# Designing a nanobody against muconolactone delta-isomerase

The target is muconolactone delta-isomerase from Actinomycetes. Its site runs from a helix, through a short loop, into a strand. Every structure and outcome here is computed, and none rests on a binding measurement.

Target sequence: MRMVMTMQMETEAANRAIADGSLATVMDSMMERVNPEAVYYTTRDGMRTAYVFFELNEPAQMMDVAEPLFVGLKAKIDFAPAMTPDDVRQGMSRLSKR

Starting nanobody sequence: EVQLVESGGGLVQAGGSLRLFCAASGFNVNYFAIAWLRQAPGKRREWVALIEMFGDTKYADSVKDRFTISRDNAKNTVSLQMNSLKPEDTAIYFCARVRAGDYVLWGQGTQVTVSS

The two are predicted to dock like this:
């Protein structure tokens, strides 16, 4: 199932991780776990934010992905299913049959 | 399945230039650290260049100012531009994905031969 993770880094934890080089290590580990389709970096709510699009194969993988980010970055994390245009077309087709 | 495939190797005269390509499939090169290494006959595989996840580049002293590593996100490739080639640059060149200082995925390599 295609997912979007919104990961916001606690400001002081991110400052420390940048200063000591551990941000790269935490992000490398996350990339290996998710093998992302796409990653976008921005700010949201005044916090460093990543939007990570990836394939979730089973629910337990949410813990594998999230736990190191909670510990390493004191991250605020949301997961949601994500739809492609093809998924939207399929959903619209199902609605029209109802 | 994740793969790296090197290309662009060949025979070149000393002082010449060559561009190597590392094509990735099954993952996006933009989100990983990628390195080039080389192995000369009878020698250990040695590191040549690195491009980190956030774009910083590093080079072995022996190739500094002659070689340039770069990413092409549209083609999902990492390349190595090699200028001012010397006979001692003759080797099999490999690209590898890097994780926490270790090499975790390798290509099969491409031969570069620099003649005098």
């Amino acid at each position: 199932m295609r997912m979007v993770m919104t990961m916001q880094m606690e400001t002081e934890a991110a400052n420390r991780a940048i200063a000591d080089g551990s941000l790269a290590t935490v992000m490398d580990s996350m990339m290996e776990r998710v093998n992302p389709e796409a990653v976008y970096y921005t700010t949201r709510d005044g916090m460093r934010t990543a939007y990570v699009f990836f394939e979730l194969n089973e629910p337990a993988q949410m813990m594998d992905v999230a736990e190191p980010l909670f510990v390493g970055l004191k991250a605020k994390i949301d997961f949601a299913p994500a739809m492609t245009p093809d998924d939207v077309r399929q959903g619209m087709s199902r609605l029209s049959k109802r | 399945e994740v793969q790296l495939v090197e290309s662009g190797g060949g025979l070149v005269q000393a002082g010449g230039s060559l561009r190597l390509f590392c094509a990735a499939s099954g993952f996006n090169v933009n989100y990983f650290a990628i390195a080039w290494l080389r192995q000369a006959p009878g020698k250990r595989r040695e590191w040549v260049a690195l491009i980190e996840m956030f774009g910083d580049t590093k080079y072995a002293d022996s190739v500094k100012d002659r070689f340039t590593i770069s990413r092409d996100n549209a083609k999902n490739t990492v390349s190595l531009q090699m200028n001012s080639l010397k006979p001692e640059d003759t080797a099999i060149y490999f690209c590898a994905r890097v994780r926490a200082g270790d090499y975790v995925l390798w290509g099969q390599g491409t031969q570069v031969t620099v003649s005098s």

Numbering is sequential along each chain and follows no antibody scheme. Every edit is in the binder, and each variant is built from the running best and compared with it.

## CDR1 and CDR3 at the site

The binder's Y31, in CDR1, rests against the target's M31, P36, A38 and V39 and hydrogen-bonds to the V39 backbone. Would Y31->F be a gain or a loss for binding?

Prediction: A loss. The variant has no reliable pose on the target. Phenylalanine keeps the ring but lacks the hydroxyl, so the missing hydrogen bond is the likely cause.

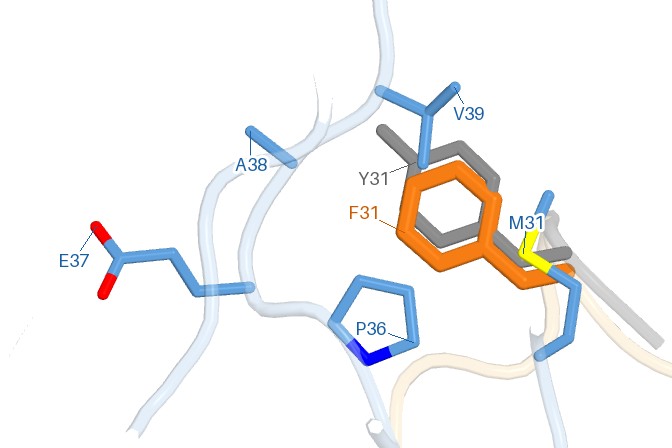
Y31->F beside the target's M31, P36, A38 and V39, with the old side chain gray, the new one orange and target residues blue. Dashes in these pictures mark polar contacts in a single prediction; only those that persist from model to model count as bonds in the text.

The binder's A100, in CDR3, has no steady contact with the target. Does binding get worse or better with A100->G?

Prediction: Most likely neither. G100 only grazes the target's D28, and the deleted methyl group apparently contributes little. The starting design remains the running best.

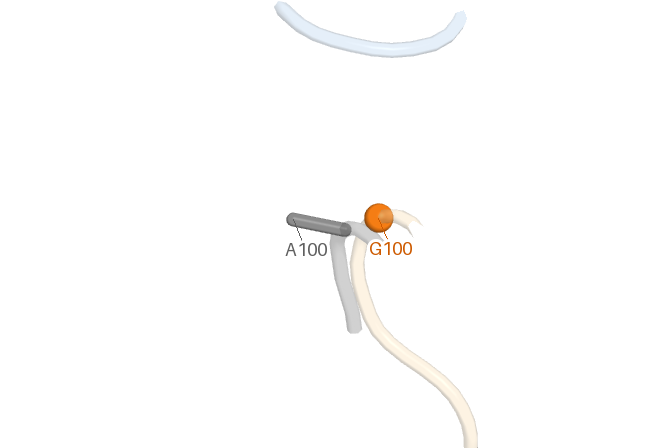
A100->G, with no target residue near enough to be drawn.

In CDR3, R99 lies against the target's E32 and forms a salt bridge with it, while V104 just brushes that glutamate. If R99->D and V104->H were made together, would binding suffer?

Prediction: Yes, it would suffer. No dependable pose emerges. Aspartate puts a negative charge where a positive one meets E32, which is plausibly repulsive, but the two edits cannot be judged separately.

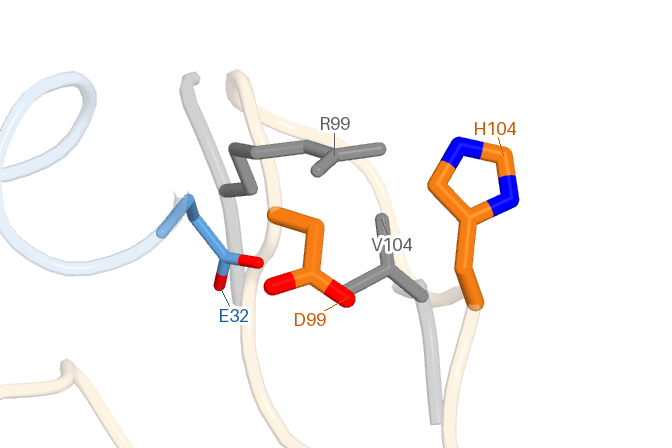
R99->D and V104->H near the target's E32, with the variant laid onto the earlier design's pose.

The binder's R97, also in CDR3, makes a second salt bridge to the target's E32. Would R97->H tighten or loosen the grip?

Prediction: Loosen it. The variant's placement becomes uncertain. Histidine is shorter than arginine and mostly uncharged at neutral pH, so it probably cannot sustain the bridge.

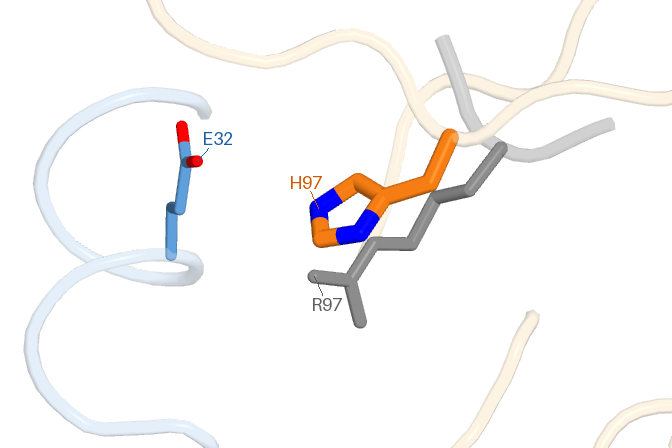
R97->H near the target's E32.

## CDR2 and the target's methionines

The binder's M53, in CDR2, nestles against M27 and M31 of the target's helix. Could M53->P weaken the interaction?

Prediction: Yes, it likely weakens it. There is no trustworthy pose from which to read contacts. Proline has little reach and restricts the backbone, and either property could hurt.

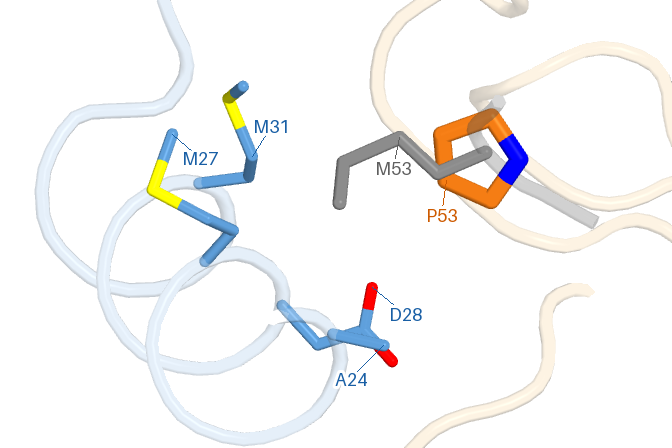
M53->P near the target's A24, M27, D28 and M31, with the variant overlaid on the earlier design's pose.

Valine is another option for the binder's M53, which touches those two target methionines. Is M53->V expected to enhance or reduce affinity?

Prediction: Expected to reduce it. Again the pose is uncertain. Valine is hydrophobic but short and branched, which suggests that this position needs length to reach the helix.

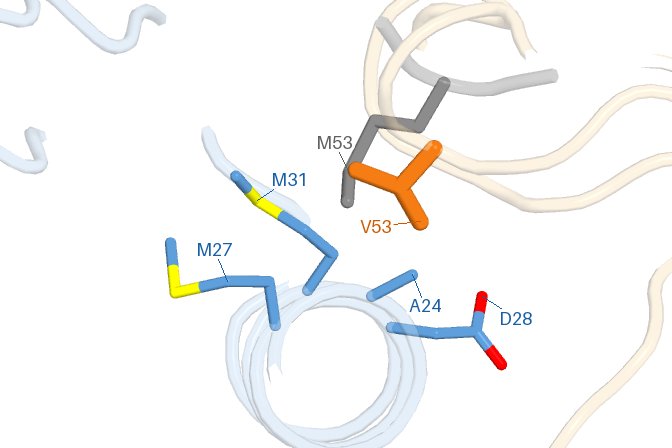
M53->V near the target's A24, M27, D28 and M31.

Next in CDR2, F54 lies against the target's M27 and Y41. Would F54->L be a gain or a loss for binding?

Prediction: A loss. The variant finds no convincing position on the target. Leucine probably covers the methionine and tyrosine less well than a broad, flat aromatic ring does.

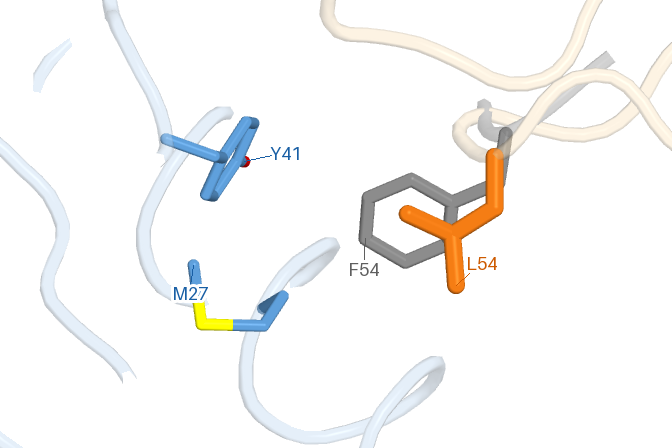
F54->L beside the target's M27 and Y41.

## Around the target's E32

The binder's R97 and R99 both form salt bridges with the target's E32, and R99 also rests against it. Does binding get worse or better with R97->K plus R99->K?

Prediction: Worse, most likely. The pose is unreliable even though both charges are kept. Arginine's longer reach and forked, hydrogen-bonding tip may matter, though the loss could come from either position or both.

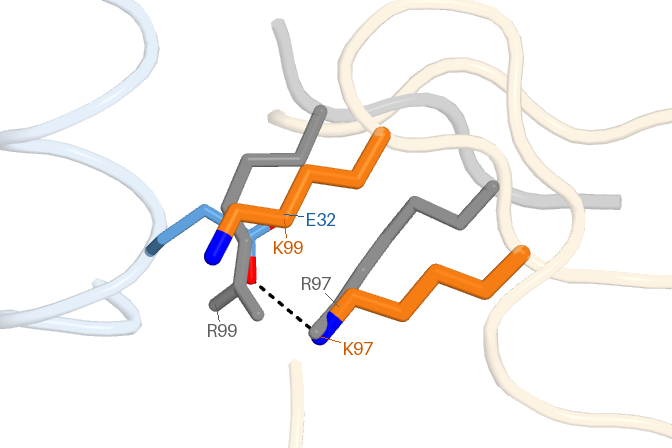
R97->K and R99->K near the target's E32.

The edit R97->V puts a small hydrophobic residue in place of one arginine that bridges to the target's E32. Would binding suffer?

Prediction: Yes, it would suffer. No credible pose is found. Valine cannot form a salt bridge, and together with the histidine result this suggests that R99 alone is not enough to hold E32.

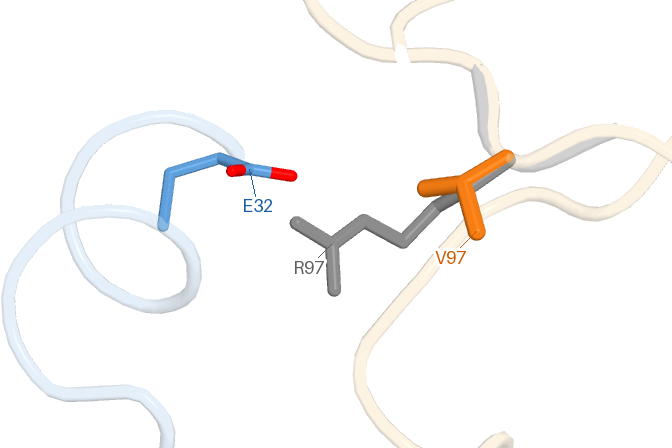
R97->V near the target's E32, with the variant laid onto the earlier design's pose.

The binder's F32, in CDR1, sits against the target's M31 and E32. Would F32->L tighten or loosen the grip?

Prediction: Loosen it. The variant cannot be placed with confidence. The smaller leucine probably fills the space beside the helix less completely. The running best is still the starting design.

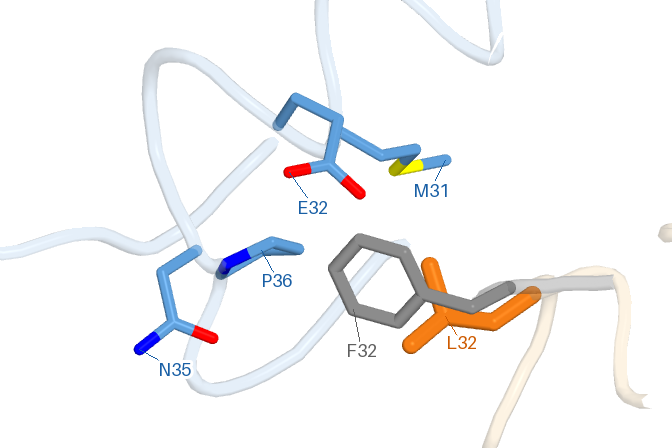
F32->L near the target's M31, E32, N35 and P36, with the variant overlaid on the earlier design's pose.

## Along CDR1

The binder's A33 makes no lasting contact with the target. Could A33->R weaken the interaction?

Prediction: Unlikely; it should strengthen it. R33 forms a salt bridge with the target's D28. A long, positive side chain seems to recruit an acid that alanine cannot reach. This variant becomes the running best.

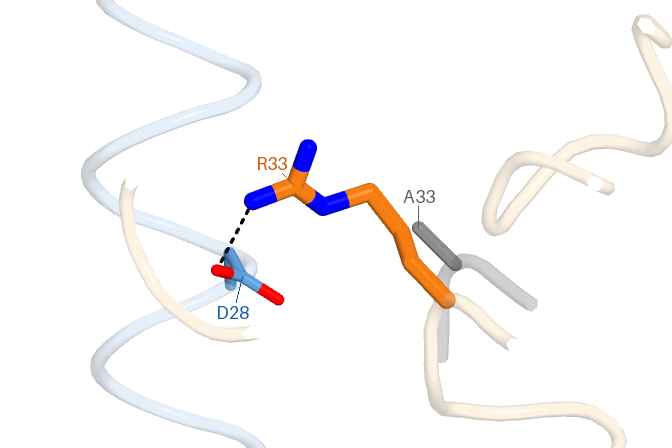
A33->R beside the target's D28.

The binder's N30 likewise has no steady partner on the target. Is N30->Q expected to enhance or reduce affinity?

Prediction: Expected to enhance it. Q30 makes no steady contact either, although the binder's R33 now also presses against the target's D28. Any effect is presumably indirect, and the contacts do not show how it arises. The edit joins A33->R in the running best.

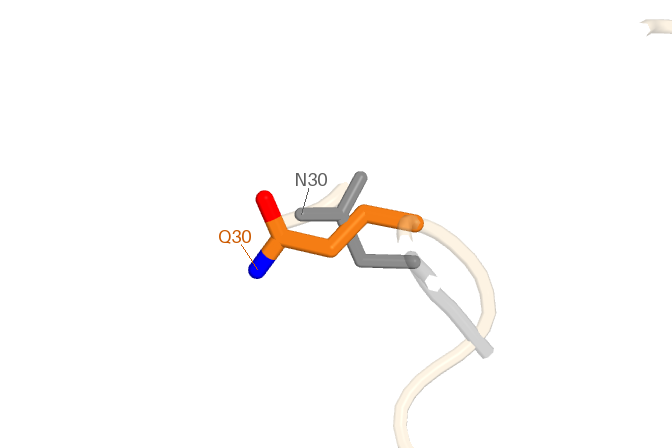
N30->Q, with no target residue close enough to be drawn.

## CDR1 and CDR2 across the helix and strand

In the running best, the binder's Y31 touches the target's P36, A38 and V39 and hydrogen-bonds to the V39 backbone. The binder's M53 touches the target's M27, D28 and M31. Would Y31->F with M53->P be a gain or a loss for binding?

Prediction: A loss. F31 keeps the packing but not the hydrogen bond, and P53 has no steady contact. The binder's R33 also stops packing against the target's D28. Both edits plausibly contribute, since each is unfavorable alone in the starting design.

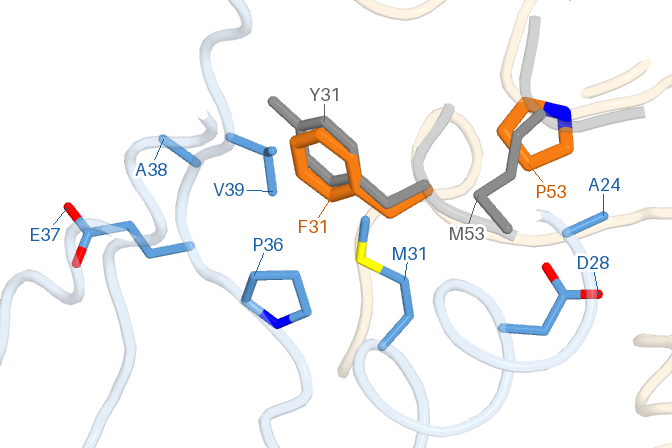
Y31->F and M53->P near the target's A24, D28, M31, P36, A38 and V39.

Now Y31->F is made alone in the same running best, where the tyrosine lies on the target's P36, A38 and V39 and bonds to the V39 backbone. Does binding get worse or better?

Prediction: Worse, most likely. F31 touches the same three residues and loses only the hydrogen bond. This is the clearest sign that the hydroxyl matters, probably because it anchors the ring to the target's strand.

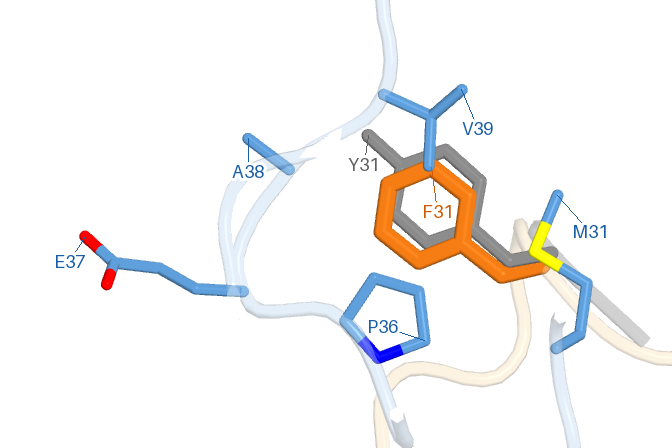
Y31->F beside the target's M31, P36, A38 and V39.

The binder's M53 still rests on the target's M27, D28 and M31. If M53->R were made, would binding suffer?

Prediction: No, it would actually improve. R53 stays against both methionines and forms a salt bridge with D28. The binder's R99 also gains contact with the target's D28 and recovers its bridge to E32, which has lapsed along the way. Arginine probably supplies the reach that valine and proline lack, while its charged tip suits the acid. This variant becomes the running best.

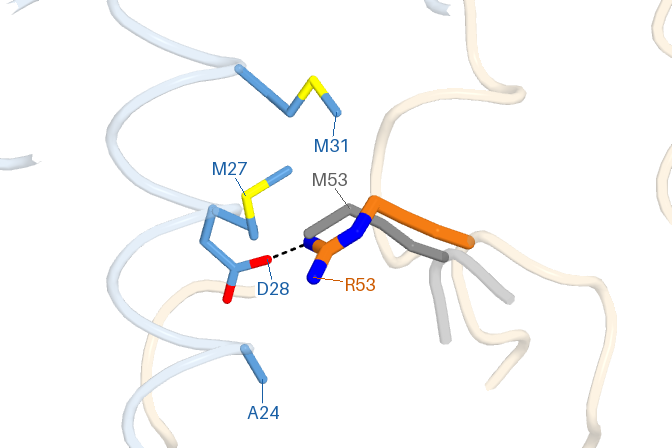
M53->R beside the target's A24, M27, D28 and M31.

The binder's N28, in CDR1, only skims the target's N35, P36 and E37. In CDR3, the backbone of A100 now hydrogen-bonds to the target's D28. Would N28->I with A100->G tighten or loosen the grip?

Prediction: Tighten it. I28 settles against the target's E37, and G100 keeps the backbone bond, while the binder's R99 loses its packing on D28. Isoleucine may suit the nonpolar stem of the glutamate. A100->G is neutral in the starting design, which hints at I28 as the cause, but N28->I is never tested alone. Both edits enter the running best.

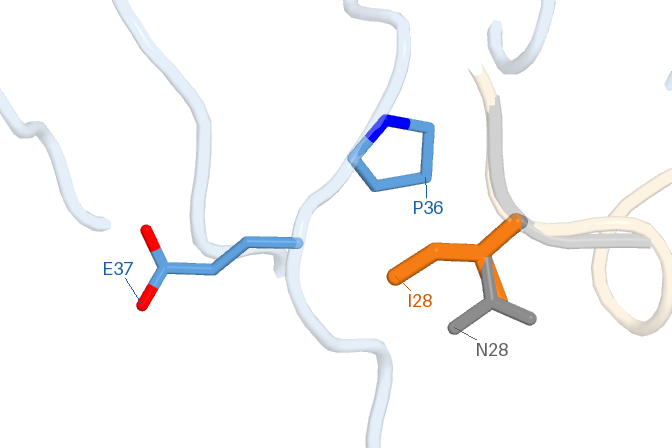
N28->I near the target's P36 and E37.

The binder's R53 lies on the target's M27 and M31, bridges to D28 and hydrogen-bonds to the A24 backbone. Could R53->G weaken the interaction?

Prediction: Yes, it likely weakens it greatly. G53 has no steady contact with the target. Removing the side chain takes away packing, charge pairing and a hydrogen bond at once, which probably explains the size of the loss. The running best keeps R53.

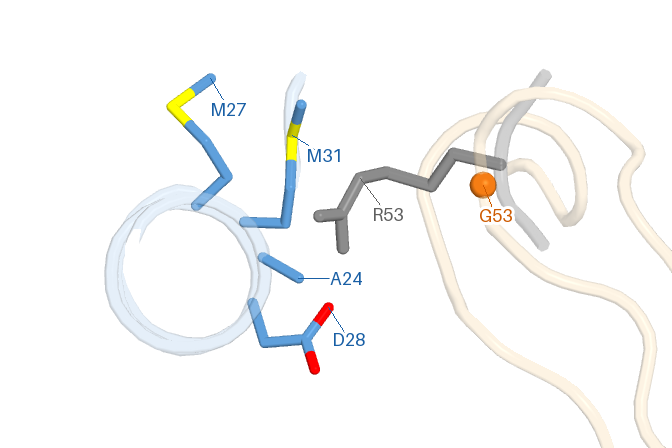
R53->G near the target's A24, M27, D28 and M31.

## What the target wants from a binder

The best design overall carries N28->I, N30->Q, A33->R, M53->R and A100->G. It is predicted to bind far better than the starting design, and its modelled interface is confident.

Final nanobody sequence: EVQLVESGGGLVQAGGSLRLFCAASGFIVQYFRIAWLRQAPGKRREWVALIERFGDTKYADSVKDRFTISRDNAKNTVSLQMNSLKPEDTAIYFCARVRGGDYVLWGQGTQVTVSS

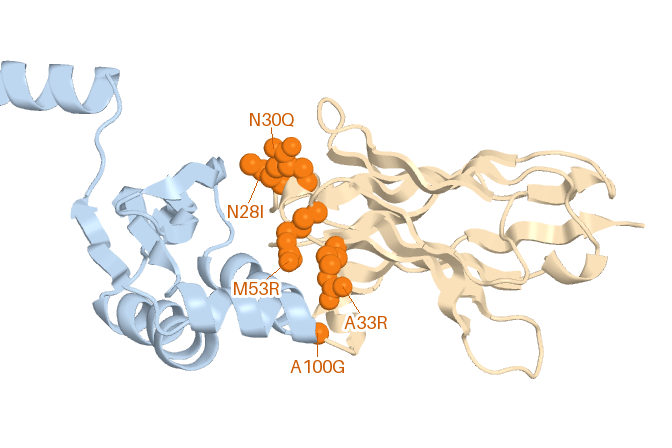
The whole final complex, with the target pale blue, the binder pale orange and the side chains that differ from the start as orange spheres.

The predictions favor arginines facing the two acids of the target's helix. The binder's R33 and R53 pair with D28, and its R97 and R99 pair with E32. Position 53 does best with a long side chain that can lie across the target's M27 and M31 and still offer a positive tip.

They also favor three aromatic residues in the binder: Y31, with its hydroxyl available for the target's V39 backbone; F32, against the target's M31 and E32; and F54, against its Y41. At the edges, the binder's I28 touches the target's E37, and the backbones of G26 and G100 hydrogen-bond to the target's N35 and D28, respectively. The binder's Q30 is favored for reasons that remain unclear.

The edits to avoid, by these predictions, are those that shorten the binder's residue 53, remove the hydroxyl of Y31, or replace F32 or F54 with leucine. Replacing the arginines that face the target's E32 is also disfavored, even when a pair of lysines preserves the charge.